Substitutions in a nanobody against a sesame pentatricopeptide repeat protein

The target is a mitochondrial pentatricopeptide repeat-containing protein from Sesamum, possibly just one domain of it: MRWPAVCSTPSSLARHCRALMRSCARHSVLGTGQKLHATVITSGLLDLPKTFLRNVILHMYAACGDVLAARKLFDEIPITQKDTVDWTMLMDCYSRGGLSMDALSLFVSMRREGY

The starting nanobody, numbered sequentially along its chain: EVQLVESGGGLVQPGGSLRLSCTTSTSSFSIYERGWYRQAPGKQRELVASIIVFDITVYADSMKGRFTISRDNARNTVFLEMNNLTTEDTAVYYCNAMVELPDGSDEEYWGQGTQVTVSS

Structure prediction before any mutation:
Amino acid sequence: MRWPAVCSTPSSLARHCRALMRSCARHSVLGTGQKLHATVITSGLLDLPKTFLRNVILHMYAACGDVLAARKLFDEIPITQKDTVDWTMLMDCYSRGGLSMDALSLFVSMRREGY
Amino acid sequence: EVQLVESGGGLVQPGGSLRLSCTTSTSSFSIYERGWYRQAPGKQRELVASIIVFDITVYADSMKGRFTISRDNARNTVFLEMNNLTTEDTAVYYCNAMVELPDGSDEEYWGQGTQVTVSS
């Protein structure tokens, strides 16, 4: 077992940011997640291929109840890079926020896309 | 597979202090979070403290100021320093680890637990 060392490559840094974002979602610590999101942006990590950082950040915002931030990231992810969890977490976030019509609209879109 | 071994529990008087330790076995998997949870009789298991990559810590609100989580990476050990204990802190304390598997999925591991009893 090994704790992460100081990250020296973009890929290693992206991996650690992904893990941190999952932890922020699990503990519902929105403030930490927002600071990490800003760090991801300023570090240029969102431009790296196949990191799935946008997906994990979406999941963090949805878990923390920030539906507007979650929706913005959802819209930024290309349809070919979305997975079922992206859709279901955003729908759940809408539902918990009392936005049932938005959740239904998203479900219809999900079915139309073949999810 | 990750194994967690807790130590440091026991009986202590109110106002006392304890230090819990959790040593993690060597693993080929990346552990990205370790923490302490507790469960009092008849209650649900609750977070006490977690330490994440880059030494970011999370504490349950009721634990702030009394409990401190820390780690010693050279010994693969995480600690929970508990101060100013009250009878309400009596519980079984569990070490927890979150692991990122090679396929990108997460797996959660638990220790066997160590009893902490605060009694006059």
């Amino acid at each position: 077992m090994r704790w992460p060392a100081v990250c020296s490559t973009p890929s290693s840094l992206a991996r650690h940011c992904r893990a941190l974002m999952r932890s922020c979602a699990r503990h519902s610590v929105l403030g930490t997640g927002q600071k990490l999101h800003a760090t991801v942006i300023t570090s240029g990590l969102l431009d790296l291929p196949k990191t799935f950082l946008r997906n994990v950040i979406l999941h963090m915002y949805a878990a923390c109840g920030d539906v507007l931030a979650a929706r913005k990231l959802f819209d930024e992810i290309p349809i070919t890079q979305k997975d079922t969890v992206d859709w279901t977490m955003l729908m759940d976030c809408y539902s918990r926020g009392g936005l049932s019509m938005d959740a239904l609209s998203l479900f219809v879109s999900m079915r139309r896309e073949g999810y | 597979e990750v194994q967690l071994v807790e130590s440091g529990g026991g009986l202590v008087q109110p106002g006392g202090s304890l230090r819990l330790s959790c040593t993690t076995s060597t693993s080929s998997f990346s552990i990205y979070e370790r923490g302490w949870y507790r469960q009092a009789p008849g209650k649900q298991r609750e977070l006490v403290a977690s330490i994440i990559v880059f030494d970011i810590t999370v504490y349950a609100d009721s634990m702030k100021g009394r409990f401190t989580i820390s780690r010693d990476n050279a010994r693969n050990t995480v600690f929970l320093e508990m101060n100013n204990l009250t009878t309400e802190d009596t519980a079984v304390y569990y070490c927890n680890a979150m692991v990122e598997l090679p396929d990108g999925s997460d797996e959660e591991y638990w220790g066997q637990g160590t009893q902490v009893t605060v009694s006059s």

All structures and outcomes here come from computational predictions of the binding interface, and none is measured.

The first design, p.Glu33Leu/p.Ile56Tyr, is predicted to bind much more weakly than the starting nanobody. Binder Glu33, in CDR1, originally forms a salt bridge with target Arg26 and hydrogen bonds with target Ser23 and His27. A leucine side chain can do neither. In CDR2, a larger tyrosine replaces the isoleucine resting on target Leu20. The variant cannot be placed reliably, so the cause is an inference, but losing the glutamate's polar network is a likely contributor.

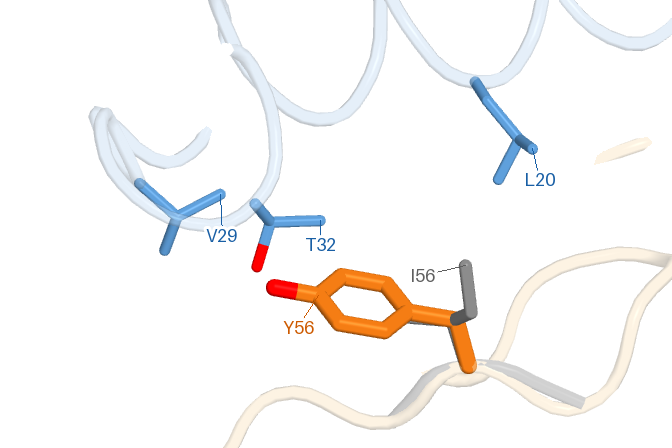
Close-up of p.Ile56Tyr laid onto the earlier pose near target Leu20, Val29 and Thr32, with the old side chain gray, the new one orange and target residues blue. Each close-up shows one of several predicted models, with close polar atoms joined by dashes; the discussion ignores those that don't recur across predictions.

With p.Phe29Leu/p.Ile52Phe, the modelled interface deteriorates relative to the start. Binder Phe29 in CDR1 has no stable contact with the target, whereas Ile52 in CDR2 lies against target Leu20 and Ser23. A rigid aromatic ring may fit poorly against this helix surface. No dependable pose emerges, however, and an effect of position 29 on the shape of CDR1 remains possible.

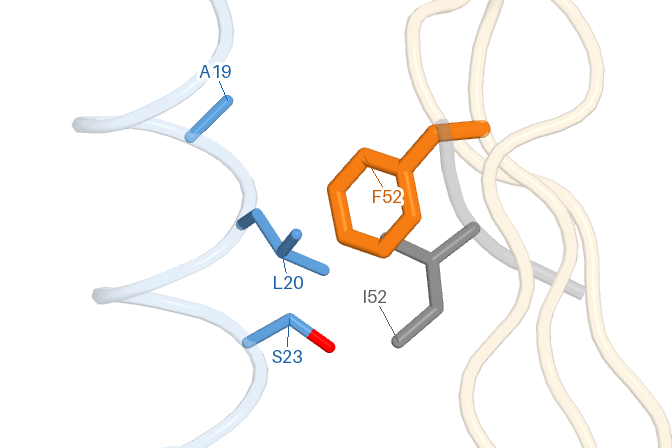
Close-up of p.Ile52Phe with target Ala19, Leu20 and Ser23.

The design p.Phe54Gly/p.Val58Ala also comes out behind the start in the prediction. Both substitutions remove nonpolar surface from CDR2: Phe54 covers target Cys7, His16 and Leu20, and Val58 leans on target His27. Glycine has no side chain and alanine only a methyl group, so lost packing is a reasonable explanation, although the new binding mode is uncertain.

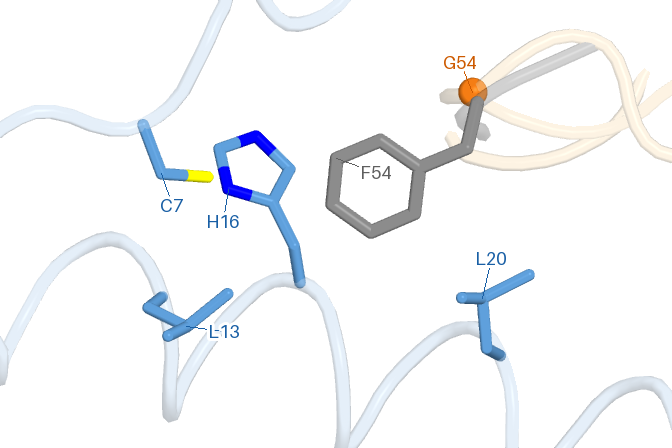
Close-up of p.Phe54Gly laid onto the earlier pose, with target Cys7, Leu13, His16 and Leu20.

Next, p.Thr26Lys/p.Ile52Tyr is disfavored by the calculation and yields no reliable pose. Binder Thr26 in CDR1 makes no lasting target contact, while tyrosine again puts a ring where isoleucine meets target Leu20 and Ser23. Both designs with an aromatic residue at 52 suggest limited room there, but each also carries a CDR1 change. The starting nanobody remains the best design so far.

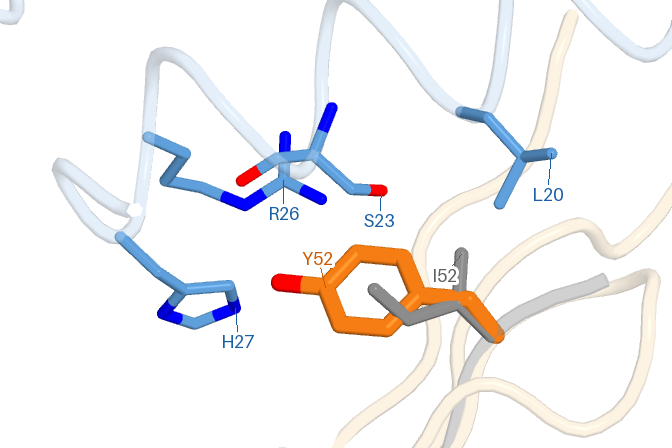
Close-up of p.Ile52Tyr laid onto the earlier pose, with target Leu20, Ser23, Arg26 and His27.

The combination p.Ser27Leu/p.Arg34Leu/p.Phe54Ile/p.Asp106Glu is predicted to bind more weakly than the start. Binder Ser27 and Arg34 do not consistently touch the target. Isoleucine changes the shape of the CDR2 side chain facing target Cys7, His16 and Leu20. In CDR3, glutamate keeps the charge with which Asp106 pairs with target Arg22, but carries it on a longer arm. With the pose unresolved, the loss cannot be assigned to any one substitution.

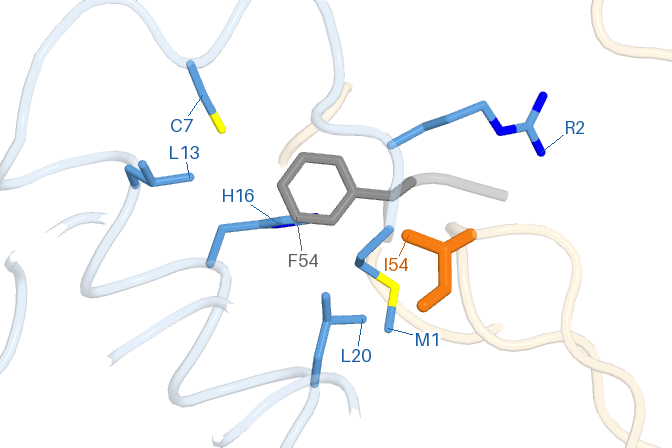
Close-up of p.Phe54Ile with target Met1, Arg2, Cys7, Leu13, His16 and Leu20.

With p.Ser50Ala/p.Met98Trp, the modelled interface improves on the start. Binder Ser50 in CDR2 only grazes target His27, whereas alanine packs against it. In CDR3, tryptophan takes over the contact of methionine with target Arg26, and a broad indole ring is a good partner for the flat, positive end of an arginine. Binder Asp106 also gains a salt bridge to that arginine. Either substitution may contribute, and both are carried forward in what is now the best design so far.

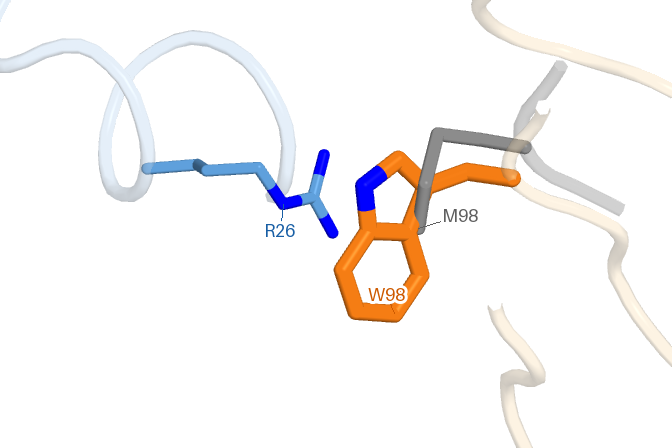
Close-up of p.Met98Trp with target Arg26.

Made on this new background, p.Trp98Asp/p.Asp106Gln falls far behind in the prediction. It removes the ring lying on target Arg26 and the charge that pairs binder position 106 with target Arg22 and Arg26. An aspartate at 98 might seem a natural partner for arginine, but the variant has no convincing pose. Moving a negative charge to a nearby site apparently cannot replace the original packing and geometry.

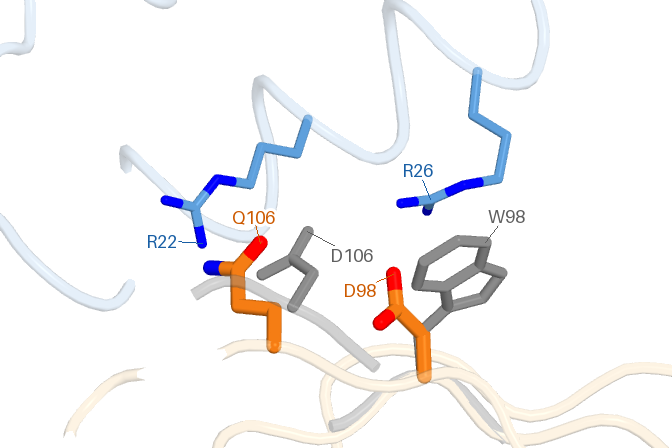
Close-up of p.Trp98Asp/p.Asp106Gln laid onto the earlier pose, with target Arg22 and Arg26.

The design p.Phe54Thr/p.Asp106Gln is predicted to bind more weakly than the best design so far. In that design, binder Phe54 spans target Trp3, Pro4, Cys7, His16 and Leu20, but the small threonine reaches only Leu20. Neutral glutamine at 106 still lies on target Arg22 and hydrogen bonds to Arg26, but the salt bridges are gone. The effects spread: binder Ile52 and Ile56 lose contact with target Leu20, and binder Tyr32 trades its hydrogen bond to target Arg26 for packing and a hydrogen bond with His16. Reduced nonpolar contact and lost charge pairing probably both matter.

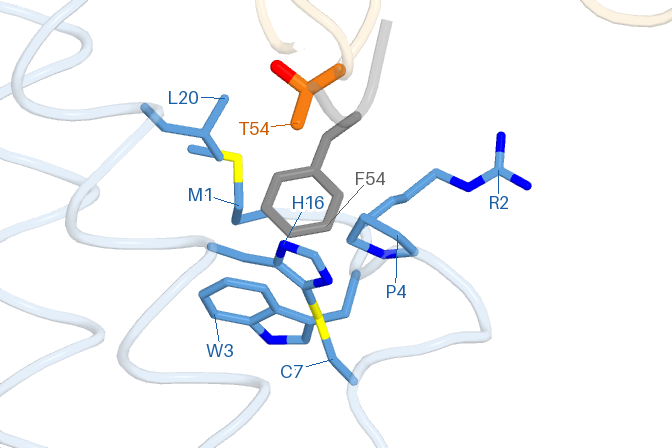
Close-up of p.Phe54Thr with target Met1, Arg2, Trp3, Pro4, Cys7, His16 and Leu20.

The calculation strongly disfavors p.Glu33His/p.Trp98Tyr, for which it finds no trustworthy pose. Histidine can form hydrogen bonds, but it lacks the negative charge that binder Glu33 presents to target Arg26 between Ser23 and His27. Tyrosine offers the same arginine a smaller ring than tryptophan does. Since both leucine and histidine at 33 accompany large losses, the acidic group looks important, although neither is tested alone.

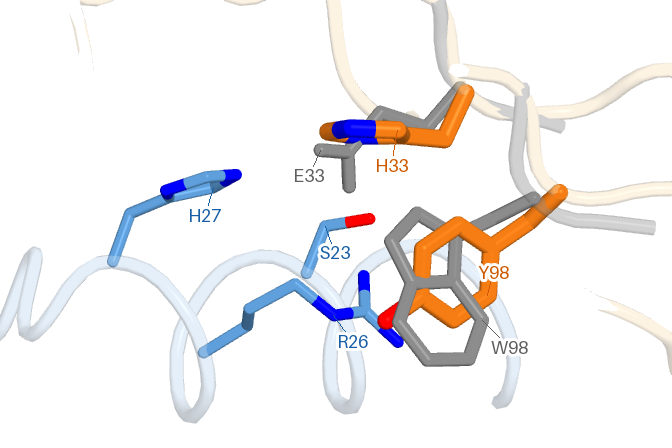
Close-up of p.Glu33His/p.Trp98Tyr laid onto the earlier pose, with target Ser23, Arg26 and His27.

With p.Tyr32Phe/p.Glu33Leu/p.Ile52Ser/p.Phe54Tyr, the modelled interface deteriorates sharply. Phenylalanine lacks the hydroxyl of binder Tyr32, which hydrogen bonds to target Arg26, and leucine again removes the charge at 33. Serine gives up much of the nonpolar surface facing target Leu20, while position 54 gains a hydroxyl. The variant's placement is uncertain, but weakening the polar and nonpolar parts of the interface together could explain the size of the loss.

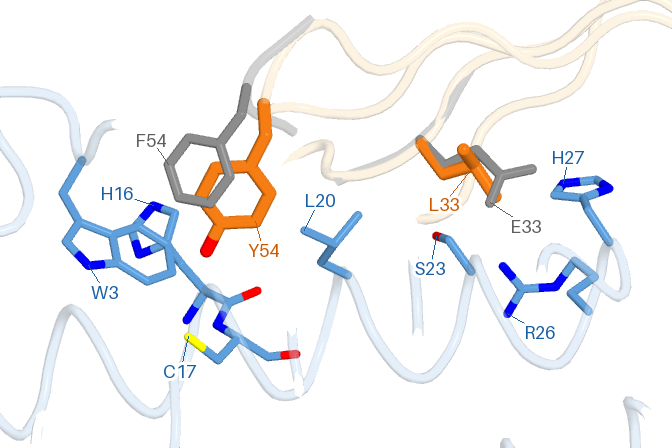
Close-up of p.Glu33Leu/p.Phe54Tyr laid onto the earlier pose, with target Trp3, His16, Cys17, Leu20, Ser23, Arg26 and His27.

The design p.Ile52Val/p.Phe54Tyr comes out about level with the best design so far in the prediction. Valine, a carbon shorter than isoleucine, maintains the packing on target Leu20 and Ser23. Tyrosine keeps target Trp3, Pro4 and Leu20, and picks up Met1 while leaving Cys7 and His16. Its tolerance here suggests that the other substitutions drive the preceding loss. Neither change is kept.

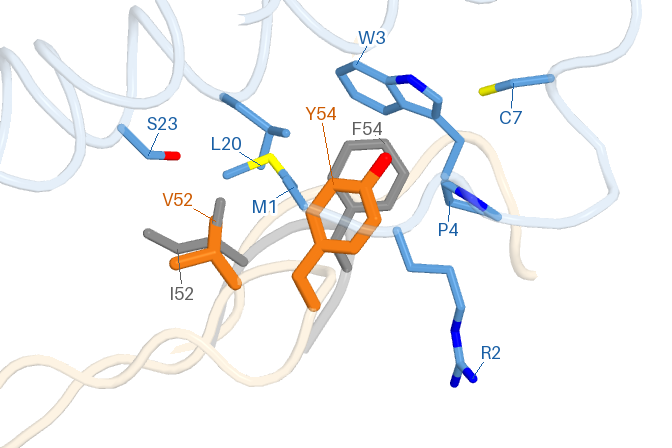
Close-up of p.Ile52Val/p.Phe54Tyr with target Met1, Arg2, Trp3, Pro4, Cys7, Leu20 and Ser23.

Much weaker binding is predicted for p.Tyr32Arg/p.Ile52Thr. Binder Tyr32 rests on target Ala19 and hydrogen bonds to Arg26, so an arginine here brings positive charge toward a helix already rich in arginines. Threonine resembles the tolerated valine in shape, but brings a hydroxyl to the contact with target Leu20. Charge repulsion and poorer nonpolar packing are both plausible, though there is no reliable pose in which to check them.

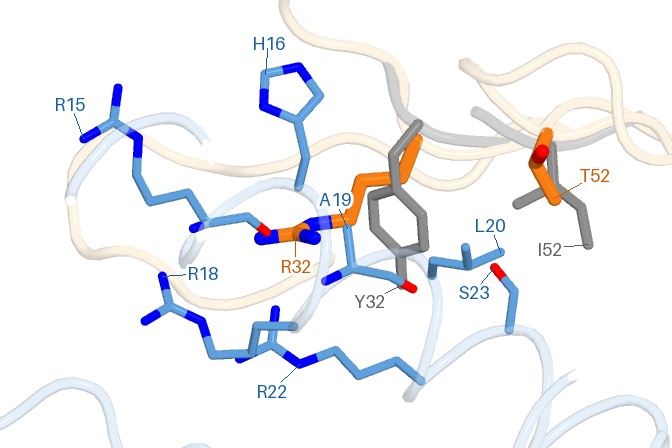
Close-up of p.Tyr32Arg/p.Ile52Thr laid onto the earlier pose, with target Arg15, His16, Arg18, Ala19, Leu20, Arg22 and Ser23.

The design p.Phe54Trp/p.Val58Tyr/p.Glu100Trp/p.Asp106Val is heavily disfavored by the calculation. In CDR3, Glu100 forms salt bridges with target Arg18 and Arg22, and Asp106 with Arg22 and Arg26, and neither replacement is charged. In CDR2, larger side chains must fit at 54, near the target's N-terminus, and at 58, against target His27 and Val29. The binding mode is unresolved. Lost charge pairing is a likely cause, perhaps compounded by crowding.

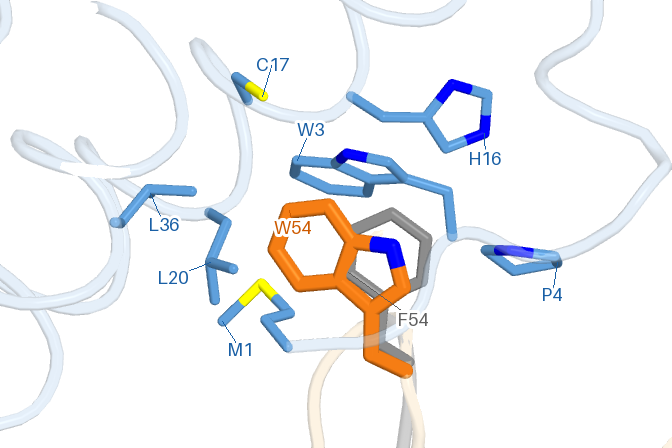
Close-up of p.Phe54Trp laid onto the earlier pose, with target Met1, Trp3, Pro4, His16, Cys17, Leu20 and Leu36.

With p.Ala50Gln/p.Ile52Leu/p.Val53Tyr/p.Val58Ser, the design lands far behind in the prediction and has no well-defined pose. All these substitutions fall in CDR2. A long, polar glutamine replaces the alanine against target His27, and serine removes nonpolar surface from beside His27 and Val29. Tyrosine adds bulk where valine meets target His16, while leucine only alters the branching next to target Leu20 and Ser23. The loop may no longer fit the helix, but the individual effects cannot be separated.

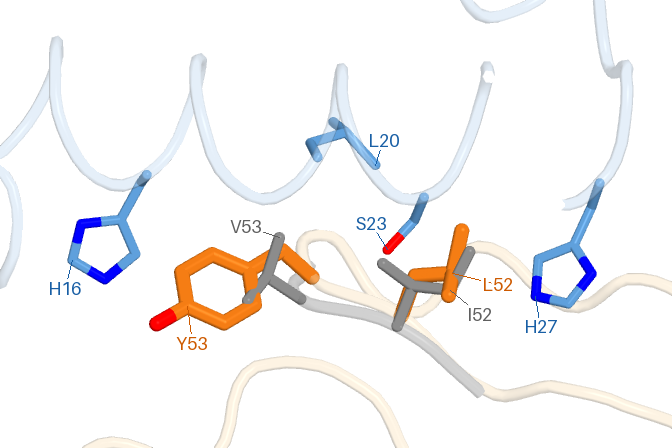
Close-up of p.Ile52Leu/p.Val53Tyr laid onto the earlier pose, with target His16, Leu20, Ser23 and His27.

The design p.Ile56Leu/p.Gly104Ile is predicted to bind more tightly than the best design so far. Binder Gly104 in CDR3 contributes only a backbone hydrogen bond to target Arg22. Isoleucine preserves it and adds packing against target Arg18 and Phe52, and binder Tyr32 now lies against target Arg22 as well. Leucine at 56 keeps target Leu20 but gives up Met1 and Thr32. The added nonpolar contact at 104 is the more apparent explanation, although it is not tested separately. Both substitutions are carried forward.

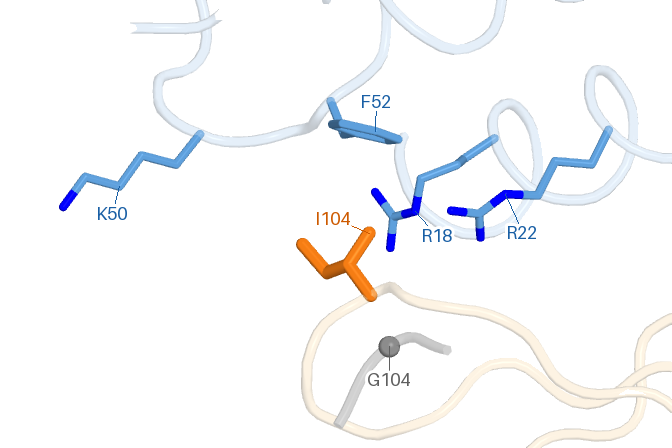
Close-up of p.Gly104Ile with target Arg18, Arg22, Lys50 and Phe52.

Built on that design, p.Ser28Ile/p.Ala50Ser/p.Ile52Leu/p.Phe54Leu comes out ahead in the prediction. Binder position 28 in CDR1 has no persistent target contact before or after. Position 50 by now only brushes target His27, and does the same on returning to serine. Leu52 retains target Leu20 and Ser23, so leucine there is unlikely to explain the earlier CDR2 loss by itself. Leu54 touches target Met1 and Trp3, keeping only Trp3 among the partners of phenylalanine. Binder Glu33 no longer packs against target His27 but keeps its polar bonds. These contacts do not account for the gain.

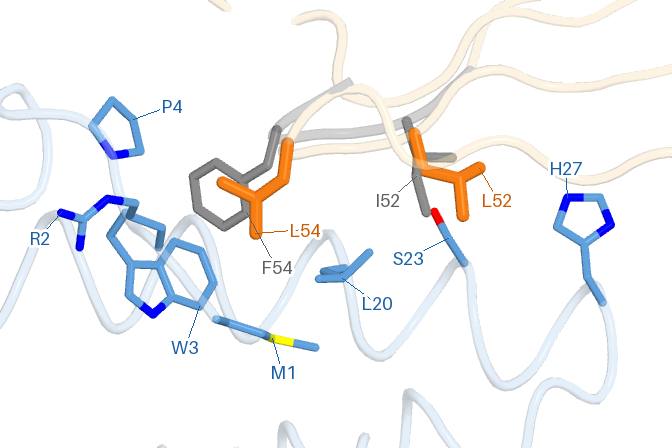
Close-up of p.Ile52Leu/p.Phe54Leu with target Met1, Arg2, Trp3, Pro4, Leu20, Ser23 and His27.

This last design is the best overall, with a confidently modelled interface and much tighter predicted binding than the start. It carries p.Ser28Ile/p.Ile52Leu/p.Phe54Leu/p.Ile56Leu/p.Met98Trp/p.Gly104Ile, and its sequence is: EVQLVESGGGLVQPGGSLRLSCTTSTSIFSIYERGWYRQAPGKQRELVASILVLDLTVYADSMKGRFTISRDNARNTVFLEMNNLTTEDTAVYYCNAWVELPDISDEEYWGQGTQVTVSS

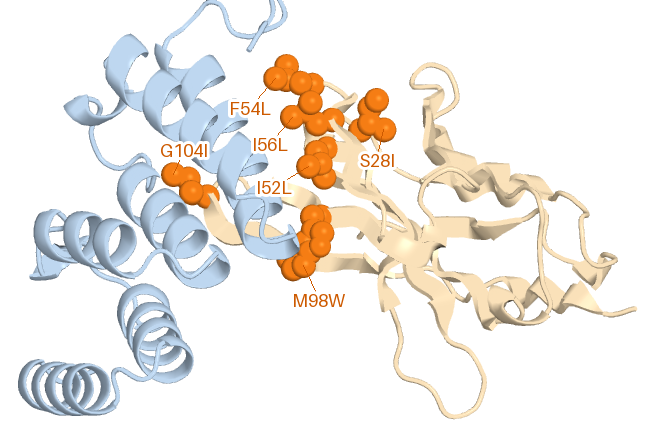
The whole final complex, with the target pale blue, the binder pale orange and the side chains that differ from the start as orange spheres.

Against this target, the predictions favor acidic side chains facing the arginines of the bound helix: binder Glu33 toward target Arg26, with hydrogen bonds to Ser23 and His27, and binder Glu100 and Asp106 toward target Arg18, Arg22 and Arg26. They favor packing around those charges too, with binder Tyr32 on target Ala19 and Arg22 and donating or accepting a hydrogen bond at Arg26, binder Trp98 on Arg26, and binder Ile104 on target Arg18 and Phe52.

Around target Leu20, the predictions favor medium-sized aliphatic residues at binder positions 52, 53 and 56, while framework Leu47 and CDR2 Val58 cover target His27 and position 50 stays small. Binder position 54 accepts leucine, phenylalanine or tyrosine toward the target's N-terminus, though designs with glycine, threonine, isoleucine or tryptophan there fall behind. The calculation disfavors designs that remove the acidic groups, put a positive charge at 32, make 52 aromatic or polar, or place tyrosine at 53, 56 or 58. Because every design changes several residues at once, these preferences are inferences from combinations.